# Reading a Nanobody Interface on CyaY, Edit by Edit

## The surface and the starting design

The surface covered by this binder is mostly the exposed face of a β-sheet, with nonpolar and aromatic side chains at its center and charged groups toward its edges. It belongs to CyaY, an iron-sulfur cluster assembly protein from Pseudomonadota and the bacterial relative of frataxin. Every structure and every outcome described here was computed, not measured at the bench.

Target sequence, CyaY: MMTESEFIRASEALFEHIEDQIDENGWDFDCRFAGNVLTIEAGDGAQIIVNRHTPNQELWIAAKSGGYHFAEQNGKWLATRDGRDFYDVLNEALSAASGEAVEIAEL

Starting nanobody sequence: QVQLQESGGGVVGPGGSLRLACAFSGRSFRVLIPAWFRQTPGEERDFVAAIDWADGATSYGDFVEGRFTITRDNAKNTVNLQMNFLKPEDTADYYCAAAILLEDDLVRYYWGQGTQVTVSS

Structure prediction before any mutation:
Amino acid sequence: MMTESEFIRASEALFEHIEDQIDENGWDFDCRFAGNVLTIEAGDGAQIIVNRHTPNQELWIAAKSGGYHFAEQNGKWLATRDGRDFYDVLNEALSAASGEAVEIAEL
Amino acid sequence: QVQLQESGGGVVGPGGSLRLACAFSGRSFRVLIPAWFRQTPGEERDFVAAIDWADGATSYGDFVEGRFTITRDNAKNTVNLQMNFLKPEDTADYYCAAAILLEDDLVRYYWGQGTQVTVSS
Repeated sequence: MMTESEFIRASEALFEHIEDQIDENGWDFDCRFAGNVLTIEAGDGAQIIVNRHTPNQELWIAAKSGGYHFAEQNGKWLATRDGRDFYDVLNEALSAASGEAVEIAEL
Repeated sequence: QVQLQESGGGVVGPGGSLRLACAFSGRSFRVLIPAWFRQTPGEERDFVAAIDWADGATSYGDFVEGRFTITRDNAKNTVNLQMNFLKPEDTADYYCAAAILLEDDLVRYYWGQGTQVTVSS
């Protein structure tokens, strides 16, 4: 189990990585982080929302396909309901929002 | 568009209770993940509670320590925060926020304007 500081560092690294991957690949998204909410906005205004829940050490994704809750296990973020990988859910949501294949590489 | 309207803030003594409500209104929308945050001057917003509208799963800030309960009312399009055993350190502006699915499958994050909670003797 991570400490609060470890969780904050891991989640910040993840968010920075997401932004870097978007920039490096030239995908048309704008990222904003404020108040423990990462907002990834597509060109048409659609947003994928990633909430950081530090006390629970969880990340939640909100996308048009629904809400997903992830906990860290052995260096991976896995959905608490069904074990789906965070990147699989995120990439599915980003691809649906942009209409093109988006694949943020796993950190 | 969608509007978030908080209510229920006010002044209460230590150990007291308040119930905050956030009403969602607008045209053709579905609330996905509503949440409460709080903020004191000069600080970033702190996570208080969230609920997944679809299945009722909840998450709470560590400082809540079982004193607050978030609930949703599907029929009224509201989310509530019952706050019990309030402490002076709970004094803050409380904000409703939510990821909301709009017409044409557009998701956007919305914030309310905030409601002040003051806990003082």

Residues are numbered sequentially along each chain, not by an antibody scheme. On the target, strands supplied Val37, Gly45, Ala46, Gln47, Ile49, Trp60, Ala62 and Ala63, with Lys64 and Arg81 in loops nearby. In the starting design, the binder's CDR1 residue Ile33 lay against Trp60 and Ala62. CDR2 placed Asp52 and Asp55 near Arg81, while CDR3 ran beside Gln47. This design was the first reference; each variant below was compared with the best design at that point.

## V107D

Val107 sits in CDR3. Its backbone hydrogen-bonded with the backbone of target Gln47, and its side chain rested on Ala63 and Lys64. The edit put a negatively charged aspartate there. The variant underperformed the reference by a wide margin in silico, and the reference stayed. The model gave no dependable placement, so new contacts cannot be read. A likely reason is that a charged group sits poorly against Ala63, even with Lys64 close by.

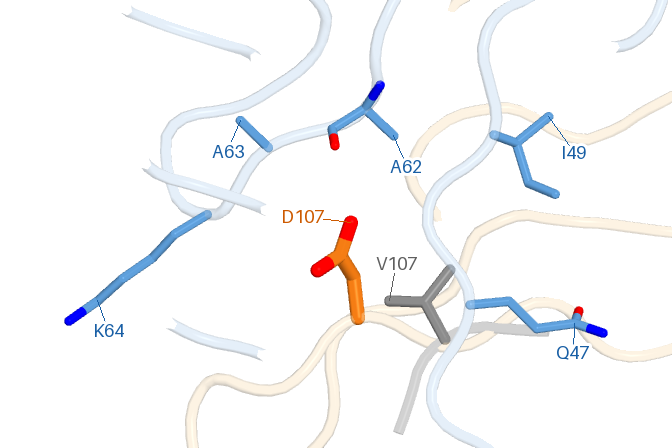
V107D in close-up, with the old side chain in gray, the new one in orange and target residues Gln47, Ala63 and Lys64 among those in blue. The close-ups each come from a single predicted structure, whose polar contacts are dashed; the description keeps to bonds found in a majority of the models.

## T58L + A99I

Thr58, in CDR2, made only slight contact with target Trp60. Ala99, in CDR3, did the same with Ile49 and Ala62. Both edits brought in larger nonpolar side chains. The variant performed on a par with the reference in silico and was not carried forward. Ile99 now lay firmly against Ile49 and Ala62, but binder Ile33 lost its contact with Ala62. The gain and the loss may have offset each other.

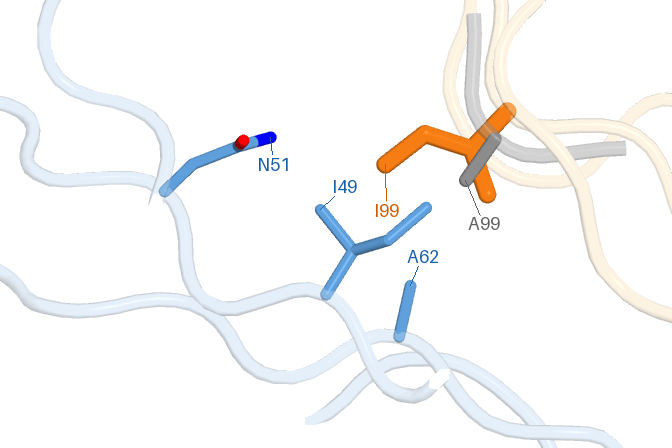
A99I in close-up, beside target residues Ile49, Asn51 and Ala62.

## A99F + L106S

Position 99 was edited again, this time to phenylalanine. Alongside it, CDR3 residue Leu106, which lay on target Gly45 and Ala46, became the small, polar serine. The variant fell far short of the reference in silico, and the reference was kept. The predicted arrangement was too uncertain to show what either new residue touched. Phenylalanine may be too bulky for the site, or serine too small and polar for its own; the pair cannot be separated.

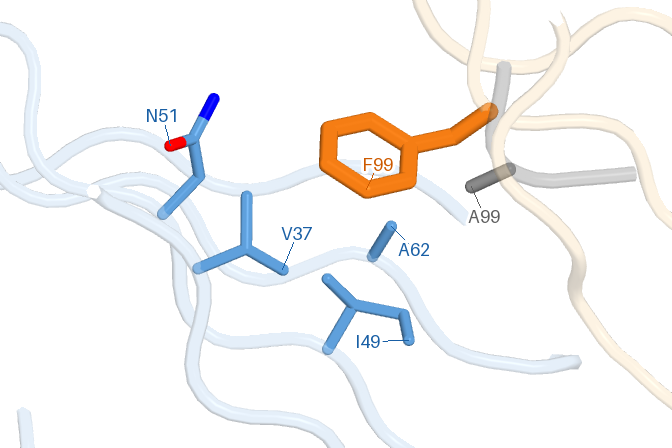
A99F in close-up, with target residues Val37, Ile49, Asn51 and Ala62.

## D52Y + L101K + L106R

Asp52, in CDR2, touched target Trp60 and His69, hydrogen-bonded to His69 and formed a salt bridge with Arg81. Leu101 lay on Lys64, and Leu106 on Gly45 and Ala46. The edits replaced the acid with an aromatic residue and the two leucines with positive charges. In silico the variant was much weaker than the reference and was set aside. No trustworthy contacts emerged. One plausible factor is repulsion between Lys101 and the target's Lys64, though no single edit can be blamed.

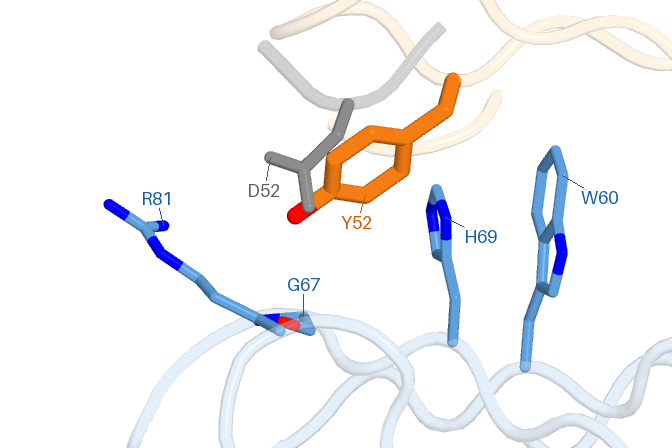
D52Y in close-up, near target residues Trp60, Gly67, His69 and Arg81.

## D52Y + Y109K

Here the same tyrosine at position 52 was paired with an edit to Tyr109. That CDR3 residue covered target Val37 and Ile49, while its backbone hydrogen-bonded to Gln47. The variant again underperformed severely in silico, leaving the reference in place. Its binding arrangement was not resolved with confidence. Exchanging an aromatic ring for a charged lysine over Val37 and Ile49 probably hurt, but the contribution of D52Y remains unknown.

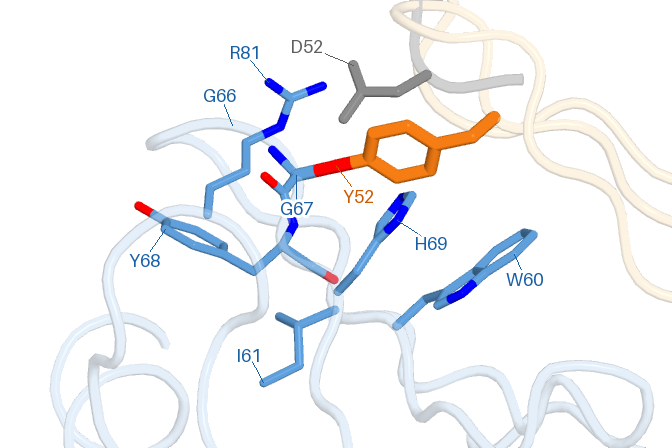
D52Y in close-up, with target residues Trp60, Tyr68, His69 and Arg81 among those drawn.

## A50K

Ala50, a small CDR2 residue, came just within reach of target His53 and Trp60. The edit introduced a long, positively charged side chain. The variant was far inferior to the reference in silico and was not adopted. The model could not place it reliably. Since this edit stood alone, the loss belongs to it; lysine's size, its charge or both may be unsuited to a spot that held only a methyl group.

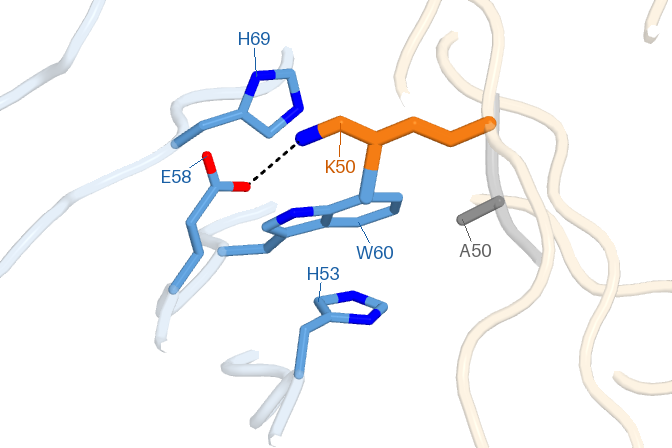
A50K in close-up, beside target residues His53, Glu58, Trp60 and His69.

## D52G + D55K + R108V

Asp52 and Asp55 both formed salt bridges with target Arg81, and Asp52 also hydrogen-bonded to His69. In CDR3, the side chain of Arg108 hydrogen-bonded to the backbone of Gly45. The edits removed one acid, reversed the charge of the other and replaced arginine with nonpolar valine. The variant trailed the reference by a large margin in silico, so nothing changed in the reference. No firm contacts could be assigned. Losing both negative partners of Arg81, with a lysine added nearby, is a likely contributor.

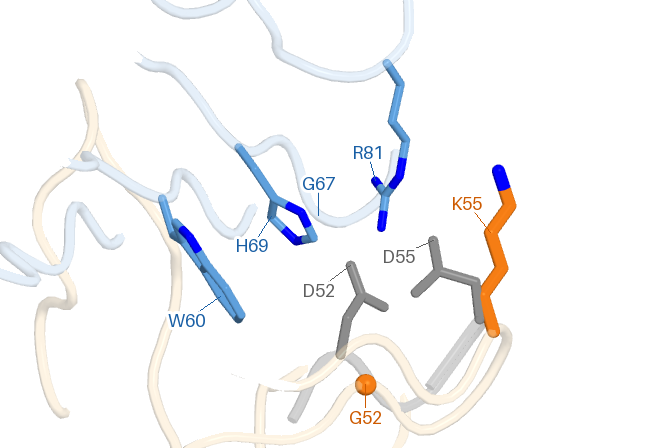
D52G and D55K in close-up, with the variant laid onto the earlier design's pose near target residues Trp60, Gly67, His69 and Arg81.

## I33K + L106Q

Ile33, in CDR1, lay on target Trp60 and Ala62, and Leu106 covered Gly45 and Ala46. These edits exchanged two nonpolar side chains for a charged one and a polar one. The variant did far worse than the reference in silico and was dropped. Its interface could not be read with confidence. Placing lysine's charge in the nonpolar setting of Trp60 and Ala62 may have been costly, but glutamine's share is unresolved.

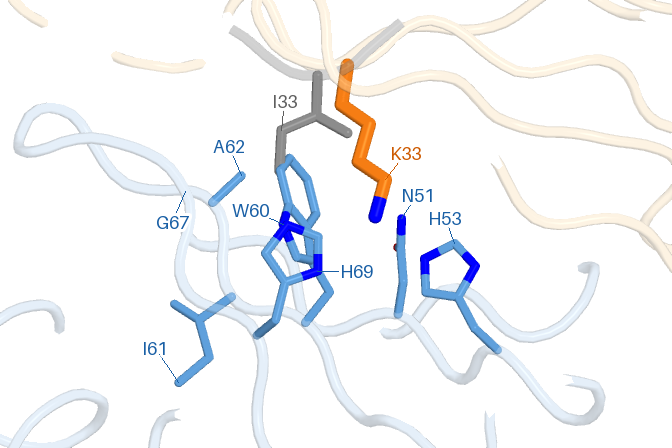
I33K in close-up, with target residues Trp60, Ile61 and Ala62 among those drawn.

## L32P

Leu32, next to Ile33 in CDR1, made a slight contact with target Ala63. The edit to proline kept the residue nonpolar but made it rigid. The variant was heavily outperformed by the reference in silico, and Leu32 remained. The complex was not predicted with enough certainty to list contacts. As the touch on Ala63 was so slight, proline's constraint on the loop is a likelier cause than lost contact.

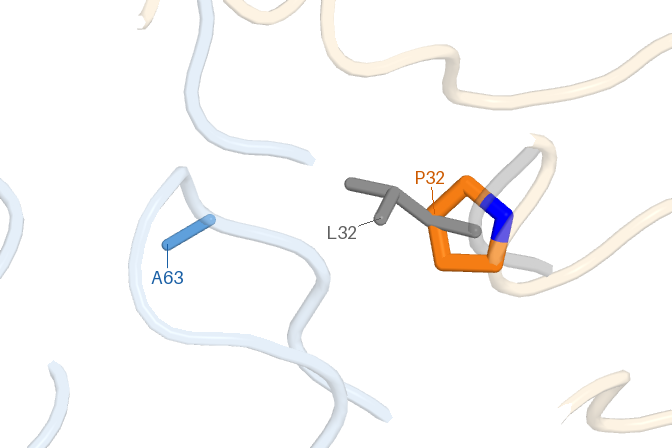
L32P in close-up, beside target residue Ala63.

## D52M + L106I

Asp52 still held its hydrogen bond to target His69 and its salt bridge to Arg81, and Leu106 still lay on Gly45 and Ala46. This variant replaced the acid with methionine and the leucine with its isomer isoleucine. It outperformed the reference in silico and became the new reference. Met52 spread over Trp60, Gly67, Tyr68 and His69, while Ile106 kept Ala46 but not Gly45. Elsewhere, Leu32 gained contact with Ala62, and Asp55 gained a hydrogen bond to His69. Nonpolar contact by Met52 may have repaid the lost polar bonds, though the two edits were not tested apart.

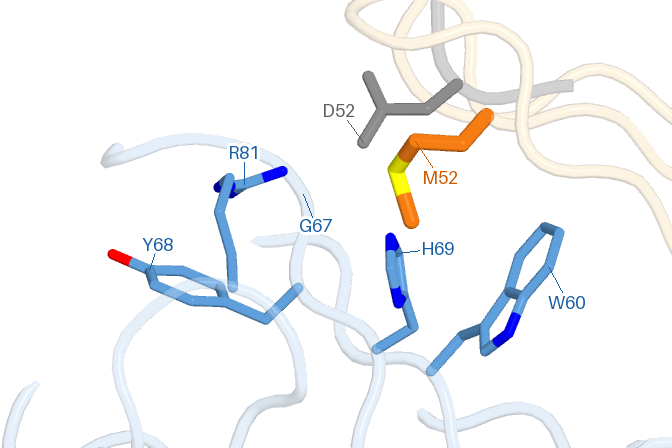
D52M in close-up, with target residues Trp60, Gly67, Tyr68, His69 and Arg81.

## A50Y + Y109M

Against the new reference, Ala50 became tyrosine and Tyr109 became methionine. Ala50 had made only light contact with target His53 and Trp60; Tyr109 lay on Ile49, with its backbone hydrogen-bonded to Gln47. The variant underperformed by a wide margin in silico, and the reference held. No reliable set of new contacts was available. A large side chain at position 50 may again have been hard to fit, although the loss of Tyr109's ring could also have mattered.

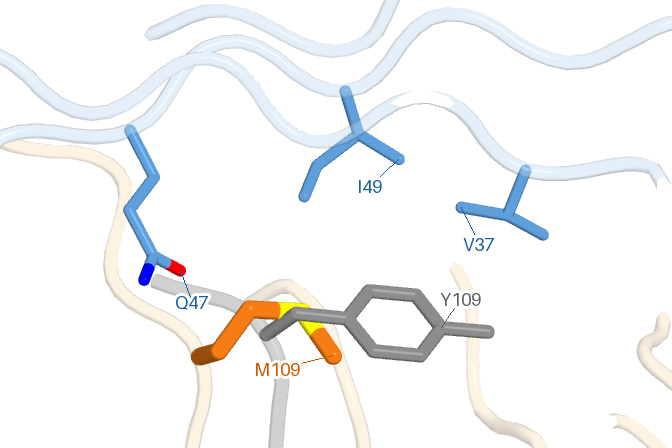
Y109M in close-up, near target residues Val37, Gln47 and Ile49.

## T58S + S59E + I106E

In the reference, the backbone of Thr58 hydrogen-bonded to target Asn56. Ser59 hydrogen-bonded to His53 and rested on His53 and Trp60, and Ile106 lay on Ala46. The edits made position 58 smaller and put acids at the other two. The variant was far poorer than the reference in silico and was not retained. Ser58 lost its hydrogen bond, and Glu59 exchanged the Trp60 contact for contact and a hydrogen bond with Asn56. Glu106 still touched Ala46 but sat near the target's Asp44, where like charges probably repelled.

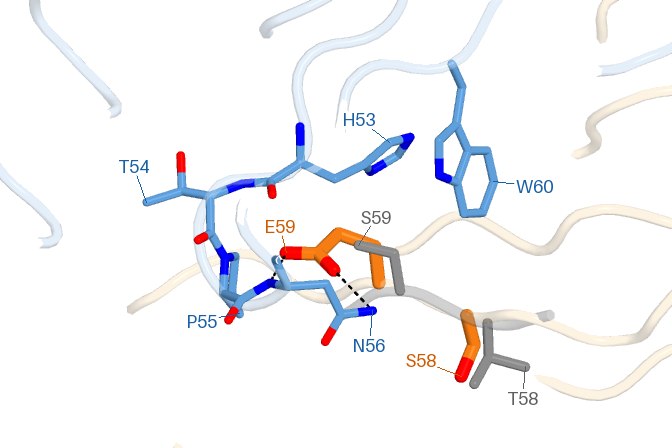
T58S and S59E in close-up, with target residues His53, Thr54, Pro55, Asn56 and Trp60.

## L32F + V107G + R108W

Leu32 now lay on target Ala62. Val107 kept its backbone pairing with Gln47 and its contacts with Ala63 and Lys64, and the side chain of Arg108 hydrogen-bonded to the backbone of Gly45. The edits enlarged the first residue, stripped the second of its side chain and made the third aromatic. In silico the variant lagged far behind the reference, which stood. The contacts could not be established. Glycine's inability to cover Ala63 is one possible cause among three entangled edits.

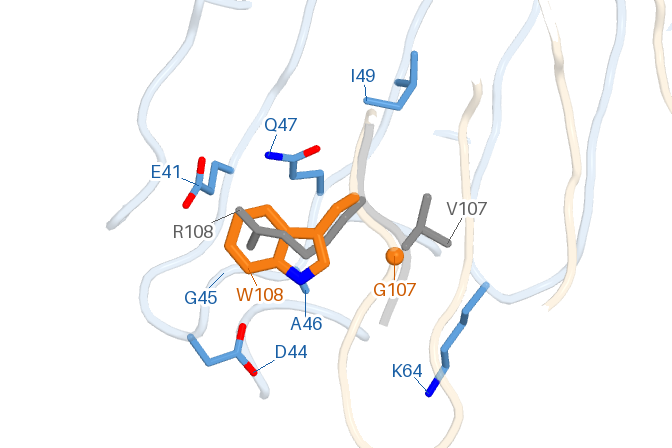
V107G and R108W in close-up, with the variant laid onto the earlier design's pose near target residues Gly45, Gln47 and Lys64, among others.

## D55N + S59N

Asp55 hydrogen-bonded to target His69 and formed a salt bridge with Arg81, while Ser59 hydrogen-bonded to His53 and rested on His53 and Trp60. Both became asparagine. The variant was markedly worse than the reference in silico, so neither edit was kept. Asn55 only grazed His69. Asn59 touched His53, Asn56 and Trp60 without the former hydrogen bond, and binder Leu32 lost Ala62. Neutral asparagine cannot form a salt bridge with Arg81, which probably contributed.

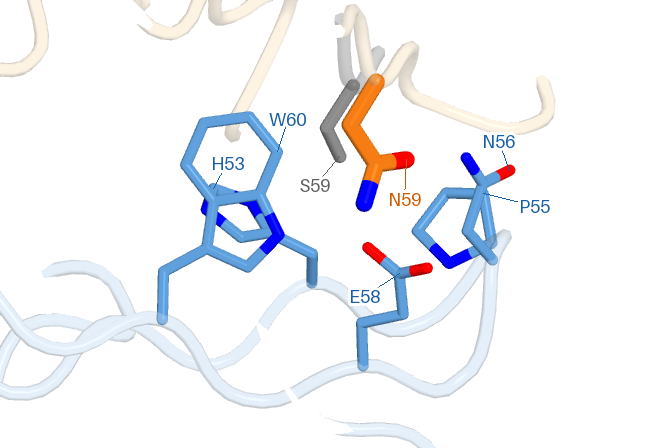
S59N in close-up, beside target residues His53, Pro55, Asn56, Glu58 and Trp60.

## L32I

Leu32, resting on target Ala62, was edited alone to isoleucine, a side chain of equal size but branched closer to the backbone. The variant outperformed the reference by a wide margin in silico and replaced it. Ile32 lay on Ala62 just as leucine had, so the contacts do not explain the size of the gain.

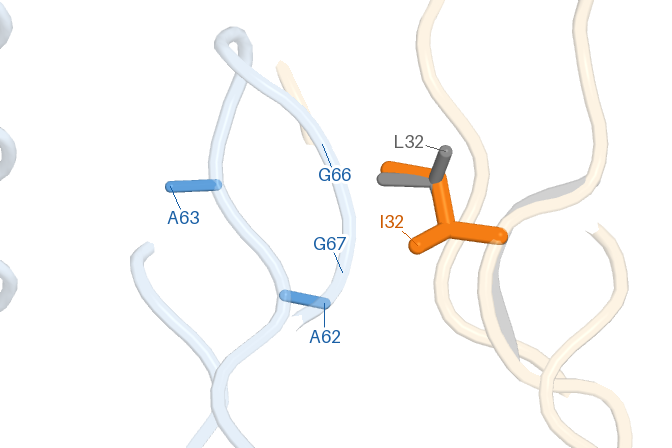
L32I in close-up, with target residues Ala62, Ala63, Gly66 and Gly67.

## E103D + D104N + D105Q

These neighbors lie in CDR3. Glu103 and Asp104 had no lasting contact with the target, and Asp105 just reached Lys64. The edits shortened one acid and neutralized the other two. The variant outperformed the reference in silico and was carried forward. Asn104 and Gln105 each touched Lys64 lightly, and Ile106 regained Gly45, but binder Phe37 lost target Gly35 and Val107 lost Lys64. These mixed changes do not clearly account for the gain; less negative charge facing an acidic protein may have helped.

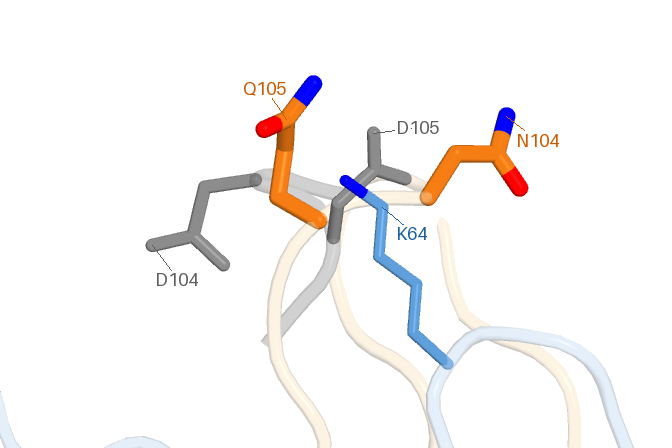
D104N and D105Q in close-up, near target residue Lys64.

## I51F

Ile51, in CDR2, made marginal contact with target Trp60. The edit offered an aromatic ring instead. The variant matched the reference in silico, with no meaningful difference, and was not carried forward. Phe51 touched Trp60 as lightly as before. Ala57 gained contact with Trp60 and Arg108 a salt bridge with Glu41, while Ile106 lost Gly45. The added ring apparently brought little direct benefit.

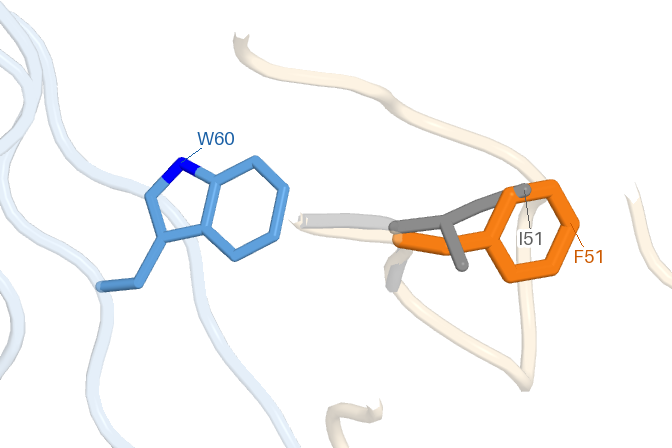
I51F in close-up, beside target residue Trp60.

## The best design

The overall best was the reference carrying D52M + L106I, L32I and E103D + D104N + D105Q. It was predicted to be far better than the starting design, with a confidently modelled interface.

Final nanobody sequence: QVQLQESGGGVVGPGGSLRLACAFSGRSFRVIIPAWFRQTPGEERDFVAAIMWADGATSYGDFVEGRFTITRDNAKNTVNLQMNFLKPEDTADYYCAAAILLDNQIVRYYWGQGTQVTVSS

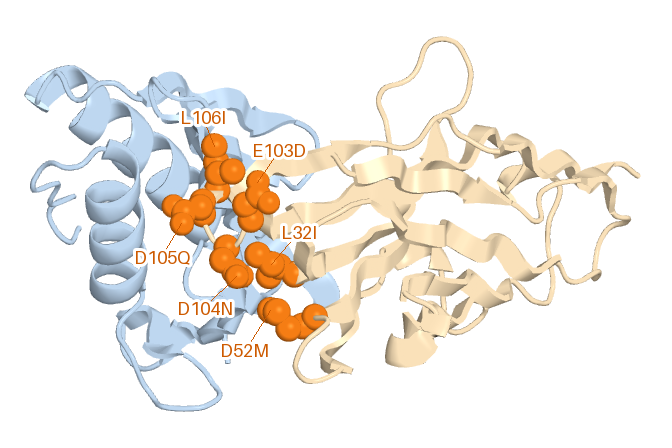
The whole final complex, with the target in pale blue, the binder in pale orange and the side chains that differ from the start as orange spheres.

## What this target wants from a binder

The predictions favor a nonpolar center. Ile32 and Ile33 covered target Ala62, with Ile33 also on Trp60, and Met52 spanned Trp60 through His69. Isoleucine at 32 has the clearest support because it was tested alone; proline there failed alone, and phenylalanine failed only in company. Methionine at 52 and isoleucine at 106 succeeded together, so their shares are unknown. Every polar or charged replacement at 106 fell in a losing combination.

In CDR3, the predictions favor valine at 107, whose backbone pairs with Gln47, and tyrosine at 109 over Val37 and Ile49. Aspartate at 107 failed alone, but the evidence at 109 is confounded by partner edits. Arg108, hydrogen-bonded to the backbone of Gly45, also seems worth keeping, with the same caution.

At the edge, an acid at 55 suits Arg81, and serine at 59 suits His53, though their replacements were never isolated. Position 50 appears to need a small residue: lysine failed alone, and tyrosine failed alongside another edit. Position 99 tolerated isoleucine without benefit. The patterns to avoid are charge buried against the nonpolar center, acids near Asp44, and lysine near Lys64 or Arg81. The first has support from V107D alone; the other two rest on combined edits and remain tentative.